# Designing a nanobody against the chaperone NapD

The target was the chaperone NapD from Simiduia, with this sequence: MATSRIEPAHHIASLVIQFKAEHRTALHHFIDNFTGAEIGVEENSKMVILITSESQQTIVDFIDQVQLRTGVLSANLVYHFSEAETSTQGAQHETA

The starting nanobody was: DVQLVESGGGSVQAGGSLRLSCAASGKTSSLGNVGWFRQAPGKEREGVAAGSWSDGKTYYADSVKGRFTVSLDNAENTVYLQMNSLKPEDTALYYCAAVHPDIKNHFVEDFYKYWGQGTQVTVSS

Structure prediction before any mutation:
Amino acid sequence: MATSRIEPAHHIASLVIQFKAEHRTALHHFIDNFTGAEIGVEENSKMVILITSESQQTIVDFIDQVQLRTGVLSANLVYHFSEAETSTQGAQHETA
Amino acid sequence: DVQLVESGGGSVQAGGSLRLSCAASGKTSSLGNVGWFRQAPGKEREGVAAGSWSDGKTYYADSVKGRFTVSLDNAENTVYLQMNSLKPEDTALYYCAAVHPDIKNHFVEDFYKYWGQGTQVTVSS
């Protein structure tokens, strides 16, 4: 069936979500529905999320949707590594 | 930074067919999921059909399974909803929605970031 429409790229990002404790279970359920997002270390109503994706837009959309959830106080990107991000697919290249 | 435009709505008699289109523009090359939602008068919006660009799988609500078909056109960044054997109960405003991540539960509107304006489908008895 259809393969990716973009050149392969690997993005690895971590973000820290601060949340209200009474919304923890709903937030876990919400995050578990996104492919490529994994909940890591969690302590004191903060959780670290590891996101792997073929595109930067996936990371951006995930952060935006999580930030809209009831009980989420903040969602901050704390680490971003990308491989092959300089491919000609994006508008960042001078040939755009 | 993704815009969705639905088209193809209209009026048909029960038993008829319509094909809806959802054209995507903007940063579309990495969109992962598209969904079709509908809202009938006086009812909450509900998911009816969805597709994933990453693996090409399609998903349907029980009420439309066997009658509706989603297809994805990667070259045109367009999603189609073929609606056959239409019933008056299918009368609704139909929306397409999309998001870049792949998602596991395709009929929860909270997962979708981008939404079209909707196209009206009216099925008369």

All structures and outcomes described here are computational predictions of the binding interface, not measurements.

## The base of CDR3 and CDR2

Round 1 made the substitution Y114N in CDR3 (residues are numbered sequentially, not by an antibody scheme). The binder's Tyr114 lay against the target's Asp61 and hydrogen-bonded to it. In the variant, predicted binding was far weaker than in the parent sequence, which was kept. No reliable pose emerged. Asparagine can form hydrogen bonds, but it probably lacked the reach and broad surface of tyrosine.

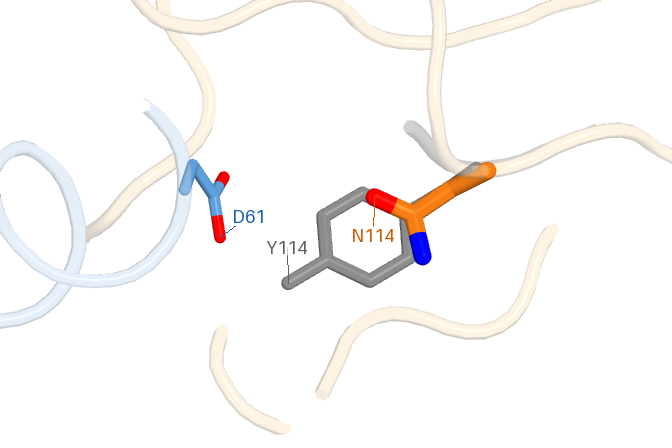
Y114N laid onto the earlier design's pose near the target's Asp61, with the old side chain gray, the new one orange and target residues blue. The close-ups each come from a single predicted structure, whose polar contacts are dashed; the description keeps to bonds found in a majority of the models.

Round 2 tried S52R in CDR2, where the serine had no steady contact with the target. With this substitution, the binder was predicted to bind more strongly, and it became the parent sequence. Arg52 made no steady contact either, so the contacts did not explain the gain.

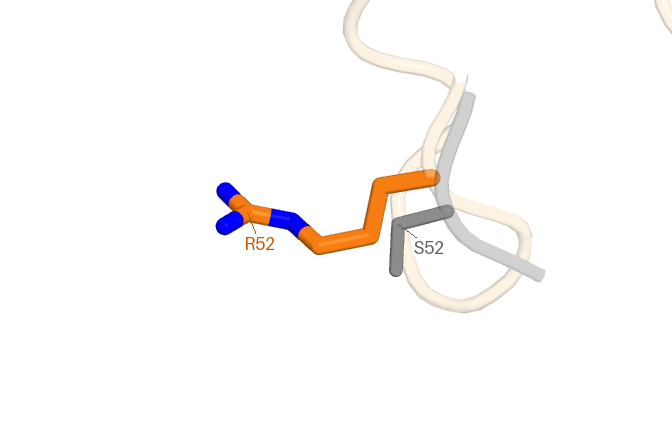
S52R in close-up, with no target residue near enough to be drawn.

Round 3 introduced D110A in CDR3. The binder's Asp110 formed a salt bridge with the target's Arg69 and a backbone hydrogen bond to its Gln65. Predicted binding fell sharply, and the substitution was dropped. The model could not place the variant with confidence. Alanine keeps the backbone groups but has no charge, which pointed to the lost salt bridge.

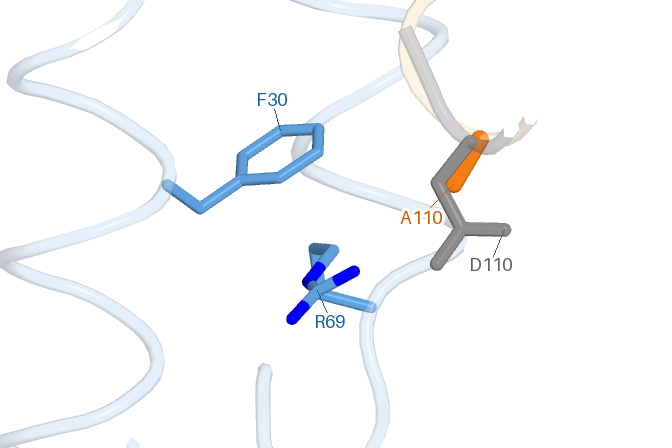
D110A laid onto the earlier design's pose, with the target's Phe30 and Arg69.

Round 4 combined P101Q+D110L, both in CDR3. Pro101 rested against the target's Phe34, Thr58 and Asp61, while Asp110 made the bonds just described. The predicted outcome was a large loss of affinity, and neither substitution was retained. With no dependable pose, the blame could not be divided. Leucine cannot pair with an arginine's charge, and glutamine may have loosened a loop that proline held rigid.

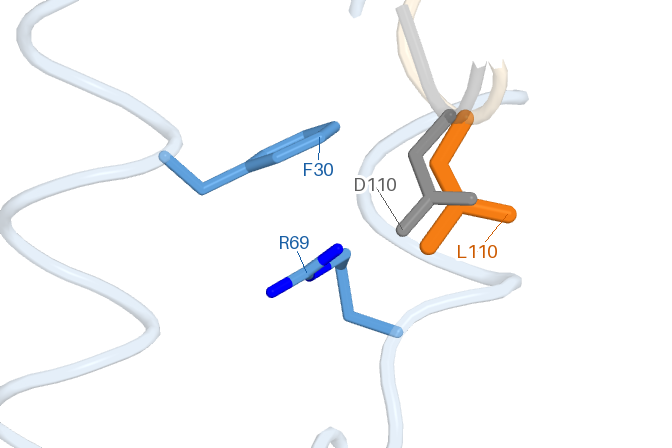
D110L laid onto the earlier design's pose, with the target's Phe30 and Arg69.

## CDR3 along the target's helices and Phe34 loop

Round 5 tested F111I. The binder's Phe111 sat against a largely aromatic patch formed by the target's Phe30, Asn33 and Phe34. The variant's modelled binding was weaker than that of the parent sequence, so phenylalanine stayed. Ile111 touched the same residues, leaving no obvious explanation in the contacts. Its branch next to the backbone may have fitted the loop less comfortably.

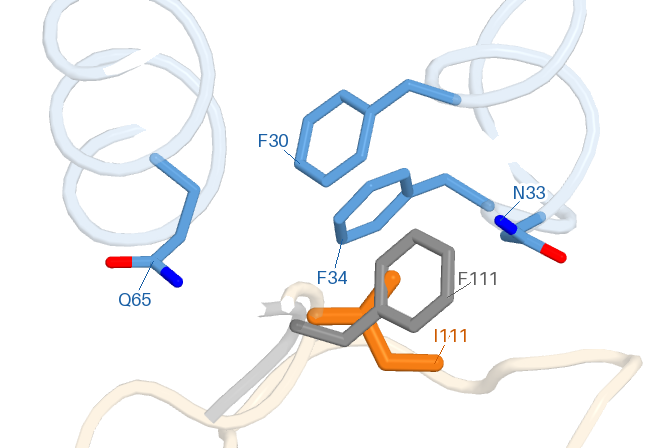
F111I beside the target's Phe30, Asn33, Phe34 and Gln65.

Round 6 made I103H, at a CDR3 residue that leaned on the target's Phe34. Carrying histidine, the binder was expected to bind much less strongly, and the variant was set aside. Its position on the target was uncertain. A polar imidazole was probably a poor replacement for a hydrocarbon side chain against that ring.

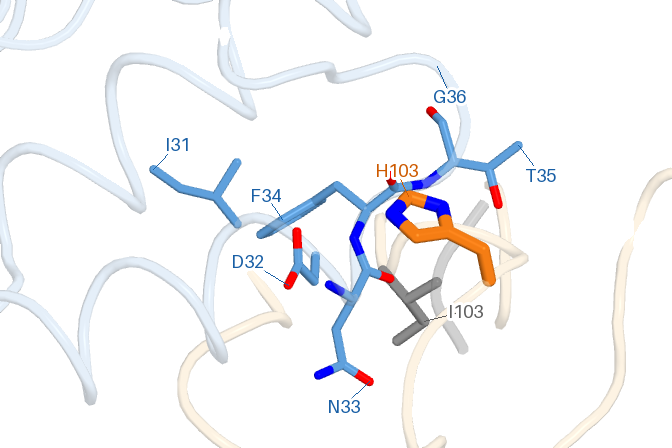
I103H laid onto the earlier design's pose, beside the target's Ile31 to Gly36, including Phe34.

Round 7 brought H100T. The binder's His100 contacted the target's Gln57 and Asp61, hydrogen-bonding to the latter through both backbone and side chain. Computed binding went down steeply, and histidine was kept. The prediction did not settle on a pose. Threonine was likely too short to span those residues and reproduce the side-chain bond.

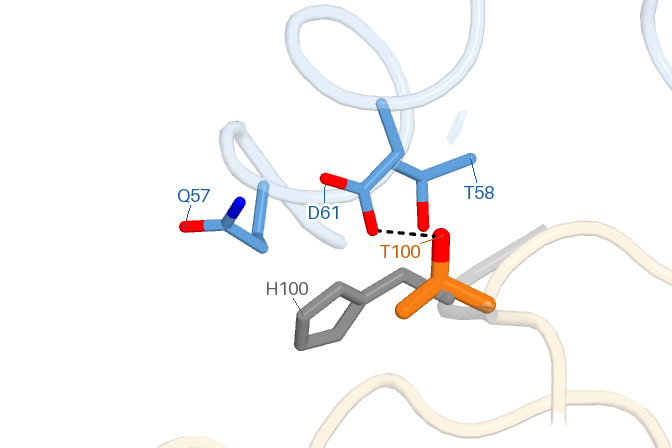
H100T with the target's Gln57, Thr58 and Asp61.

Round 8 tried Y112N, at a CDR3 tyrosine that only grazed the target's Gln65. The prediction was a large loss of affinity, leaving the parent sequence unchanged. No trustworthy pose was found, and so slight a contact hardly accounted for that. The tyrosine may have mattered more for supporting CDR3 itself.

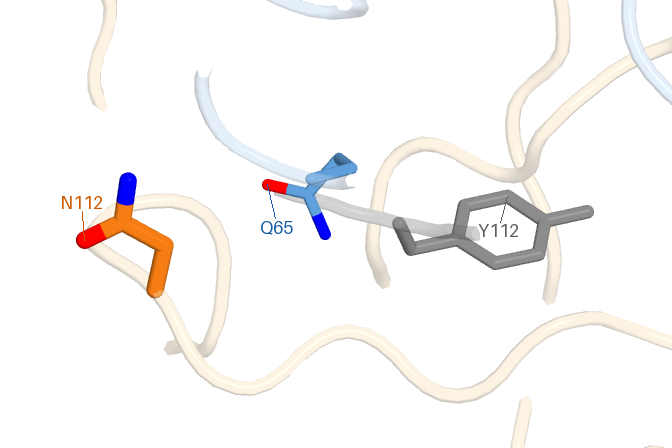
Y112N laid onto the earlier design's pose, near the target's Gln65.

Round 9 paired P101L+K113R. Pro101 touched the target's Phe34, Thr58 and Asp61. The binder's Lys113 lay along the target's Asp61, Asp64 and Gln65, forming salt bridges with both aspartates. In this variant, predicted binding was far weaker than in the parent sequence, and both substitutions were discarded.

Leu101 kept Phe34 and Thr58 but traded Asp61 for the target's Phe62. Arg113 touched only Gln65 and, despite its positive charge, made neither salt bridge. The binder's Lys27, Ser30 and Val99 also lost their contacts with the target's Gln57, Ser55 and Asp61, respectively. This suggested that the binder had shifted, though either substitution could have been responsible.

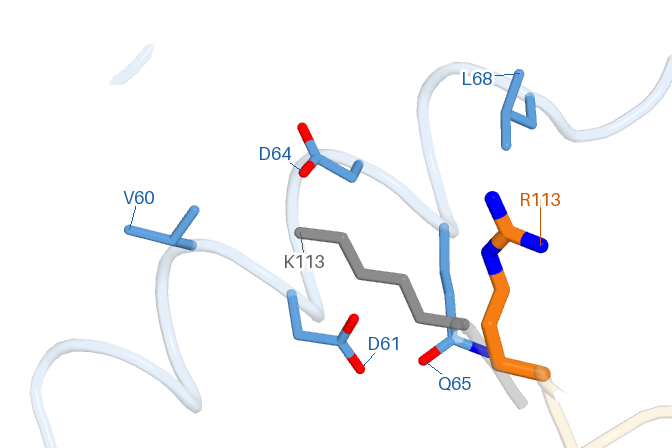
K113R with the target's Val60, Asp61, Asp64, Gln65 and Leu68.

Round 10 lengthened a CDR3 side chain with N105Q. Asn105 touched the target's Asn33 and hydrogen-bonded to it through the binder's backbone. With glutamine, the binder was predicted to bind much less strongly, so the substitution went no further. The complex could not be modelled confidently. Since the amide was conserved, the extra methylene may have upset a close fit or the local turn.

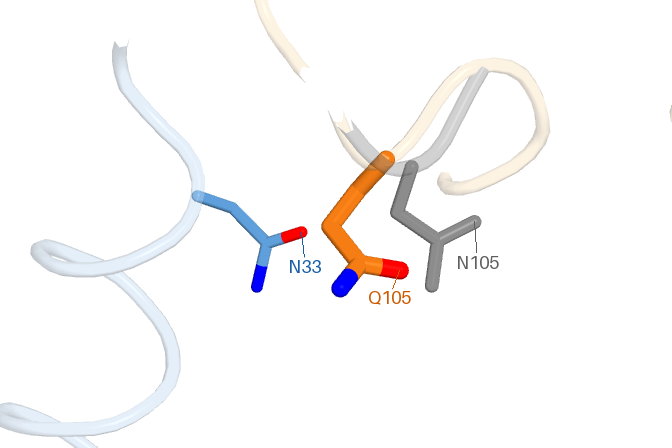
N105Q laid onto the earlier design's pose, next to the target's Asn33.

## CDR1 and the polar contacts of CDR3

Round 11 combined S30I+Y112M. Ser30, in CDR1, hydrogen-bonded to the target's Ser55, and Tyr112 just brushed its Gln65. Predicted binding dropped a long way, and the pair was rejected. There was no convincing pose to inspect. Isoleucine cannot make serine's side-chain hydrogen bond, but replacing Tyr112 had already been costly on its own, so the effect of S30I remained unknown.

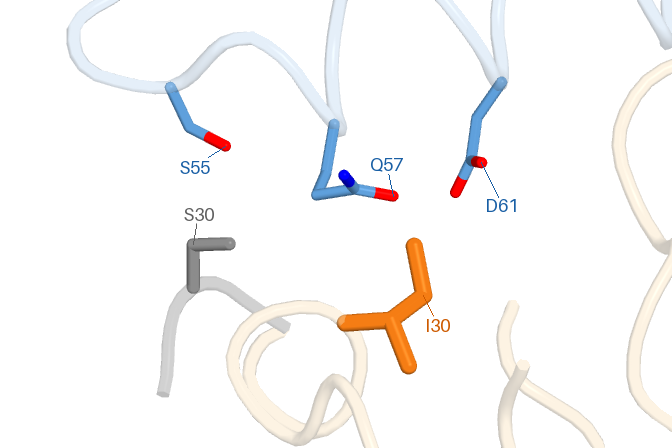
S30I laid onto the earlier design's pose, with the target's Ser55, Gln57 and Asp61.

Round 12 made Y114H, at the tyrosine that touched and hydrogen-bonded to the target's Asp61. The computed result was a large loss of affinity, and tyrosine remained. The binder again had no well-defined placement. Histidine is aromatic and can donate a hydrogen bond, but like asparagine it is shorter than tyrosine, so reach seemed to matter.

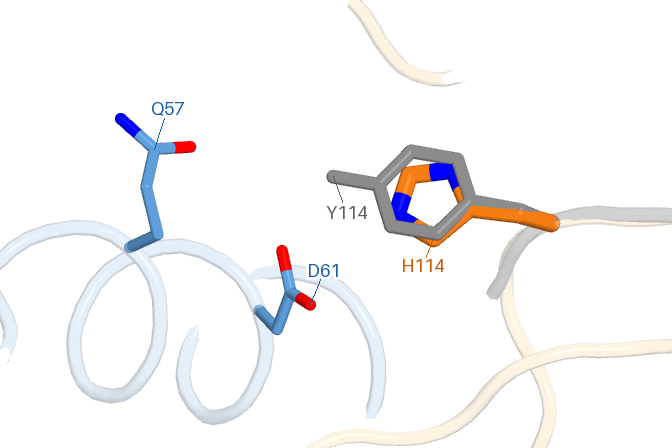
Y114H laid onto the earlier design's pose, with the target's Gln57 and Asp61.

Round 13 tested D102H in CDR3. Asp102 made a backbone-to-backbone hydrogen bond with the target's Thr35. The variant's predicted binding was much weaker than that of the parent sequence, which stood. Its pose was unreliable. Histidine could in principle make the same backbone bond, so the aspartate may have been helping to shape the loop.

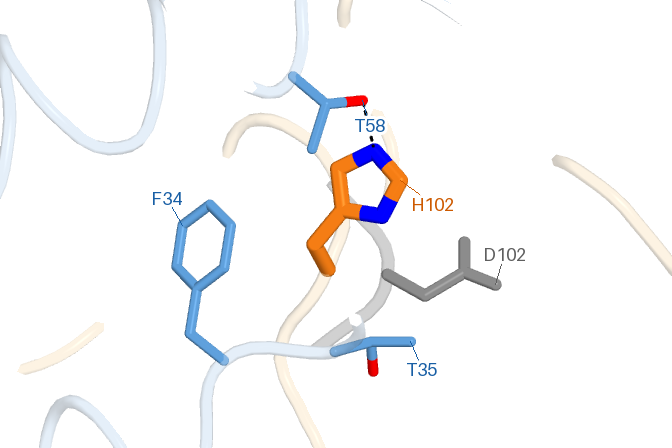
D102H beside the target's Phe34, Thr35 and Thr58.

Round 14 introduced Y112D, where the tyrosine had only glancing contact with the target's Gln65. With aspartate there, the binder was expected to bind far less strongly, and the substitution was not kept. No confident arrangement of the complex emerged. As with asparagine, losing the large ring may have left CDR3 poorly supported.

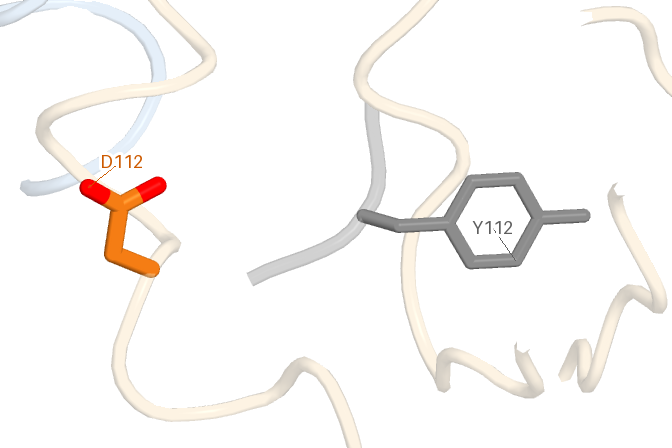
Y112D laid onto the earlier design's pose, with no target residue close enough to be drawn.

Round 15 tried K113L, at the lysine that bridged the target's Asp61 and Asp64 and touched its Gln65. Modelled binding declined sharply, so lysine stayed. The variant could not be docked with any certainty. Leucine offered nothing to the two carboxylates, and losing those salt bridges was the likely cause.

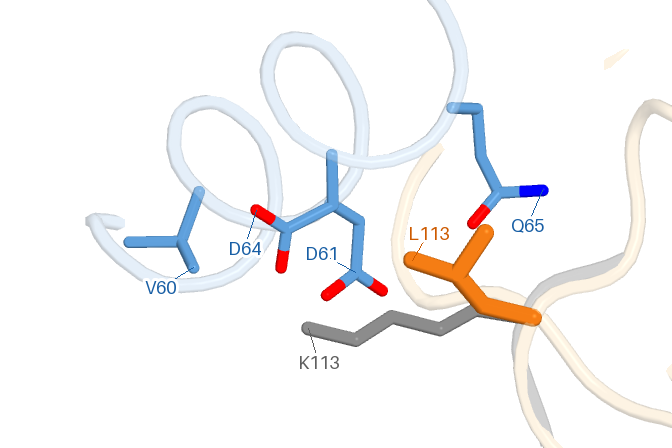
K113L laid onto the earlier design's pose, with the target's Val60, Asp61, Asp64 and Gln65.

## Around the target's Phe30, Phe34 and Gln65

Round 16 made F111L, at the phenylalanine lying against the target's Phe30, Asn33 and Phe34. The predicted outcome was a gain of affinity, and this variant, which also carried S52R, became the parent sequence. Leu111 kept the same partners, and the binder's Lys104 gained a contact with the target's Thr35. An aromatic ring was evidently unnecessary. Isoleucine had fared worse with the same size and contacts, so shape probably made the difference: leucine branches farther from the backbone.

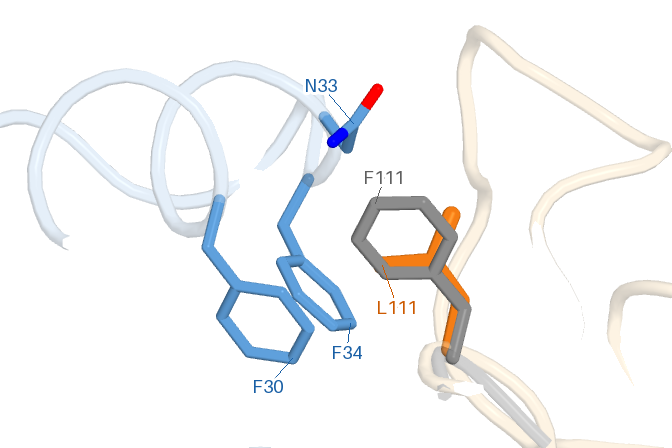
F111L against the target's Phe30, Asn33 and Phe34.

Round 17 tested Y112S. In the new parent sequence, Tyr112 hydrogen-bonded through its backbone to the target's Gln65. In the serine variant, predicted binding was far weaker, and tyrosine was retained. The pose was again uncertain. Every replacement tried here could have supplied that backbone bond, which strengthened the inference that the ring held the loop in position.

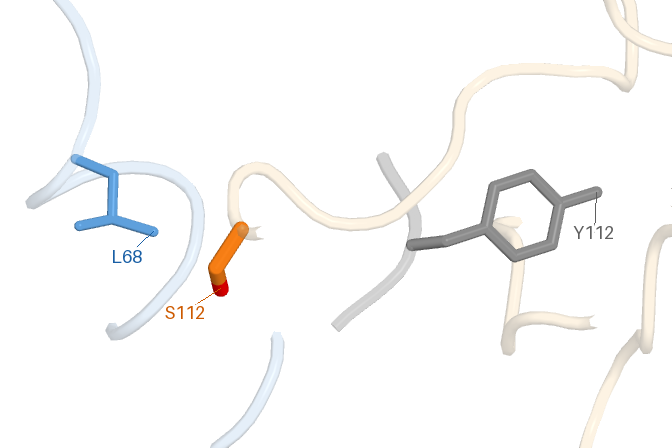
Y112S laid onto the earlier design's pose, near the target's Leu68.

Round 18 combined N33A+P101L. The binder's own Asn33, in CDR1, had no steady target contact, while Pro101 met the target's Phe34, Thr58 and Asp61. With these substitutions, the binder was predicted to bind much less strongly, and the pair was dropped.

Ala33 made no steady contact, and Leu101 again exchanged Asp61 for the target's Phe62. The binder's Lys27 lost the target's Gln57, its Val99 lost Asp61, and its His100 lost the backbone hydrogen bond to Asp61. The resemblance to round 9 suggested that leucine at 101 displaced the binder from this helix, although P101L was never tested alone.

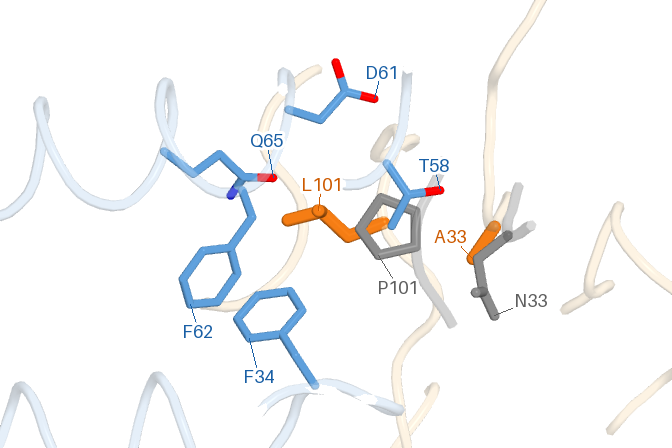
P101L and N33A in close-up, with the target's Phe34, Thr58, Asp61, Phe62 and Gln65.

Round 19 paired N33A+L111P. The binder's Asn33 made no steady contact, and Leu111 touched the target's Phe30, Asn33 and Phe34. Predicted binding went up, and both substitutions were carried forward.

Ala33 still had no steady partner. Pro111 touched only Phe34, while the neighboring Asp110 now met the target's Phe30. The binder's Lys104 and Asn105 each gained a backbone hydrogen bond to the target's Asn33, although Lys104 lost its contact with Thr35 and Asn105 its side-chain bond to that asparagine. Proline may have stiffened CDR3 in a favorable shape, but the gain could not be assigned to either substitution alone.

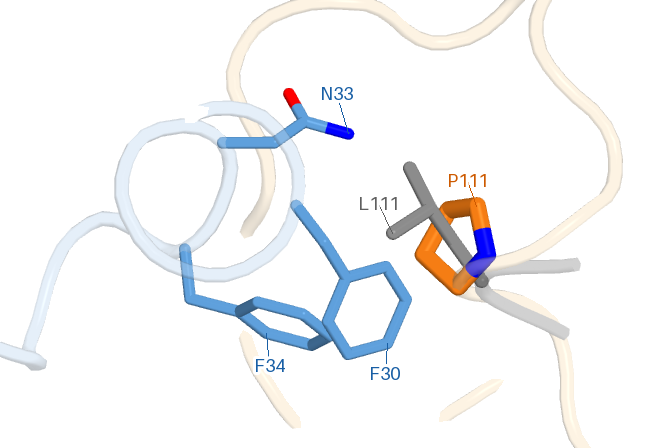
L111P beside the target's Phe30, Asn33 and Phe34.

## The whole interface

The best design came from round 19 and differed from the start by N33A+S52R+F111P. Its interface was modelled with confidence, and its predicted binding was far stronger than that of the starting nanobody.

Its sequence was: DVQLVESGGGSVQAGGSLRLSCAASGKTSSLGAVGWFRQAPGKEREGVAAGRWSDGKTYYADSVKGRFTVSLDNAENTVYLQMNSLKPEDTALYYCAAVHPDIKNHFVEDPYKYWGQGTQVTVSS

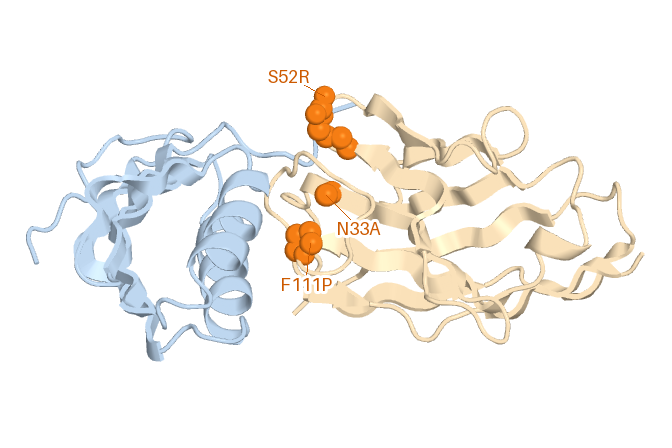
The final complex, with the target pale blue, the binder pale orange and the side chains that differ from the start as orange spheres.

The predictions favored an interface carried by CDR3. Along the target's acidic helix, they favored His100 and the long, hydrogen-bonding Tyr114 at Asp61, with Lys113 bridging Asp61 and Asp64. Nearby, the target's Arg69 was best met by the negative charge of Asp110. The binder's Lys27 and Ser30 added peripheral contacts from CDR1, though neither was tested alone.

Around the target's Phe34, the predictions favored nonpolar side chains of the right shape: Pro101, Ile103, and leucine or proline at 111, the proline having been seen only alongside Ala33. The binder's Asp102, Lys104 and Asn105 secured the target's stretch from Asp32 to Thr35, largely through backbone hydrogen bonds. Tyr112 was favored despite its light contact, probably as a support for the loop, and so was Arg52, for reasons the contacts did not reveal.

The predictions argued against neutralizing positions 110 or 113, shortening His100 or Tyr114, making 103 polar, putting isoleucine at 111, or replacing Asp102, Asn105 or Tyr112. Every variant lacking Pro101 also fared poorly, though each carried a second substitution. Within CDR3, only position 111 accepted a change, and elsewhere in that loop even similar chemistry did not preserve the modelled fit.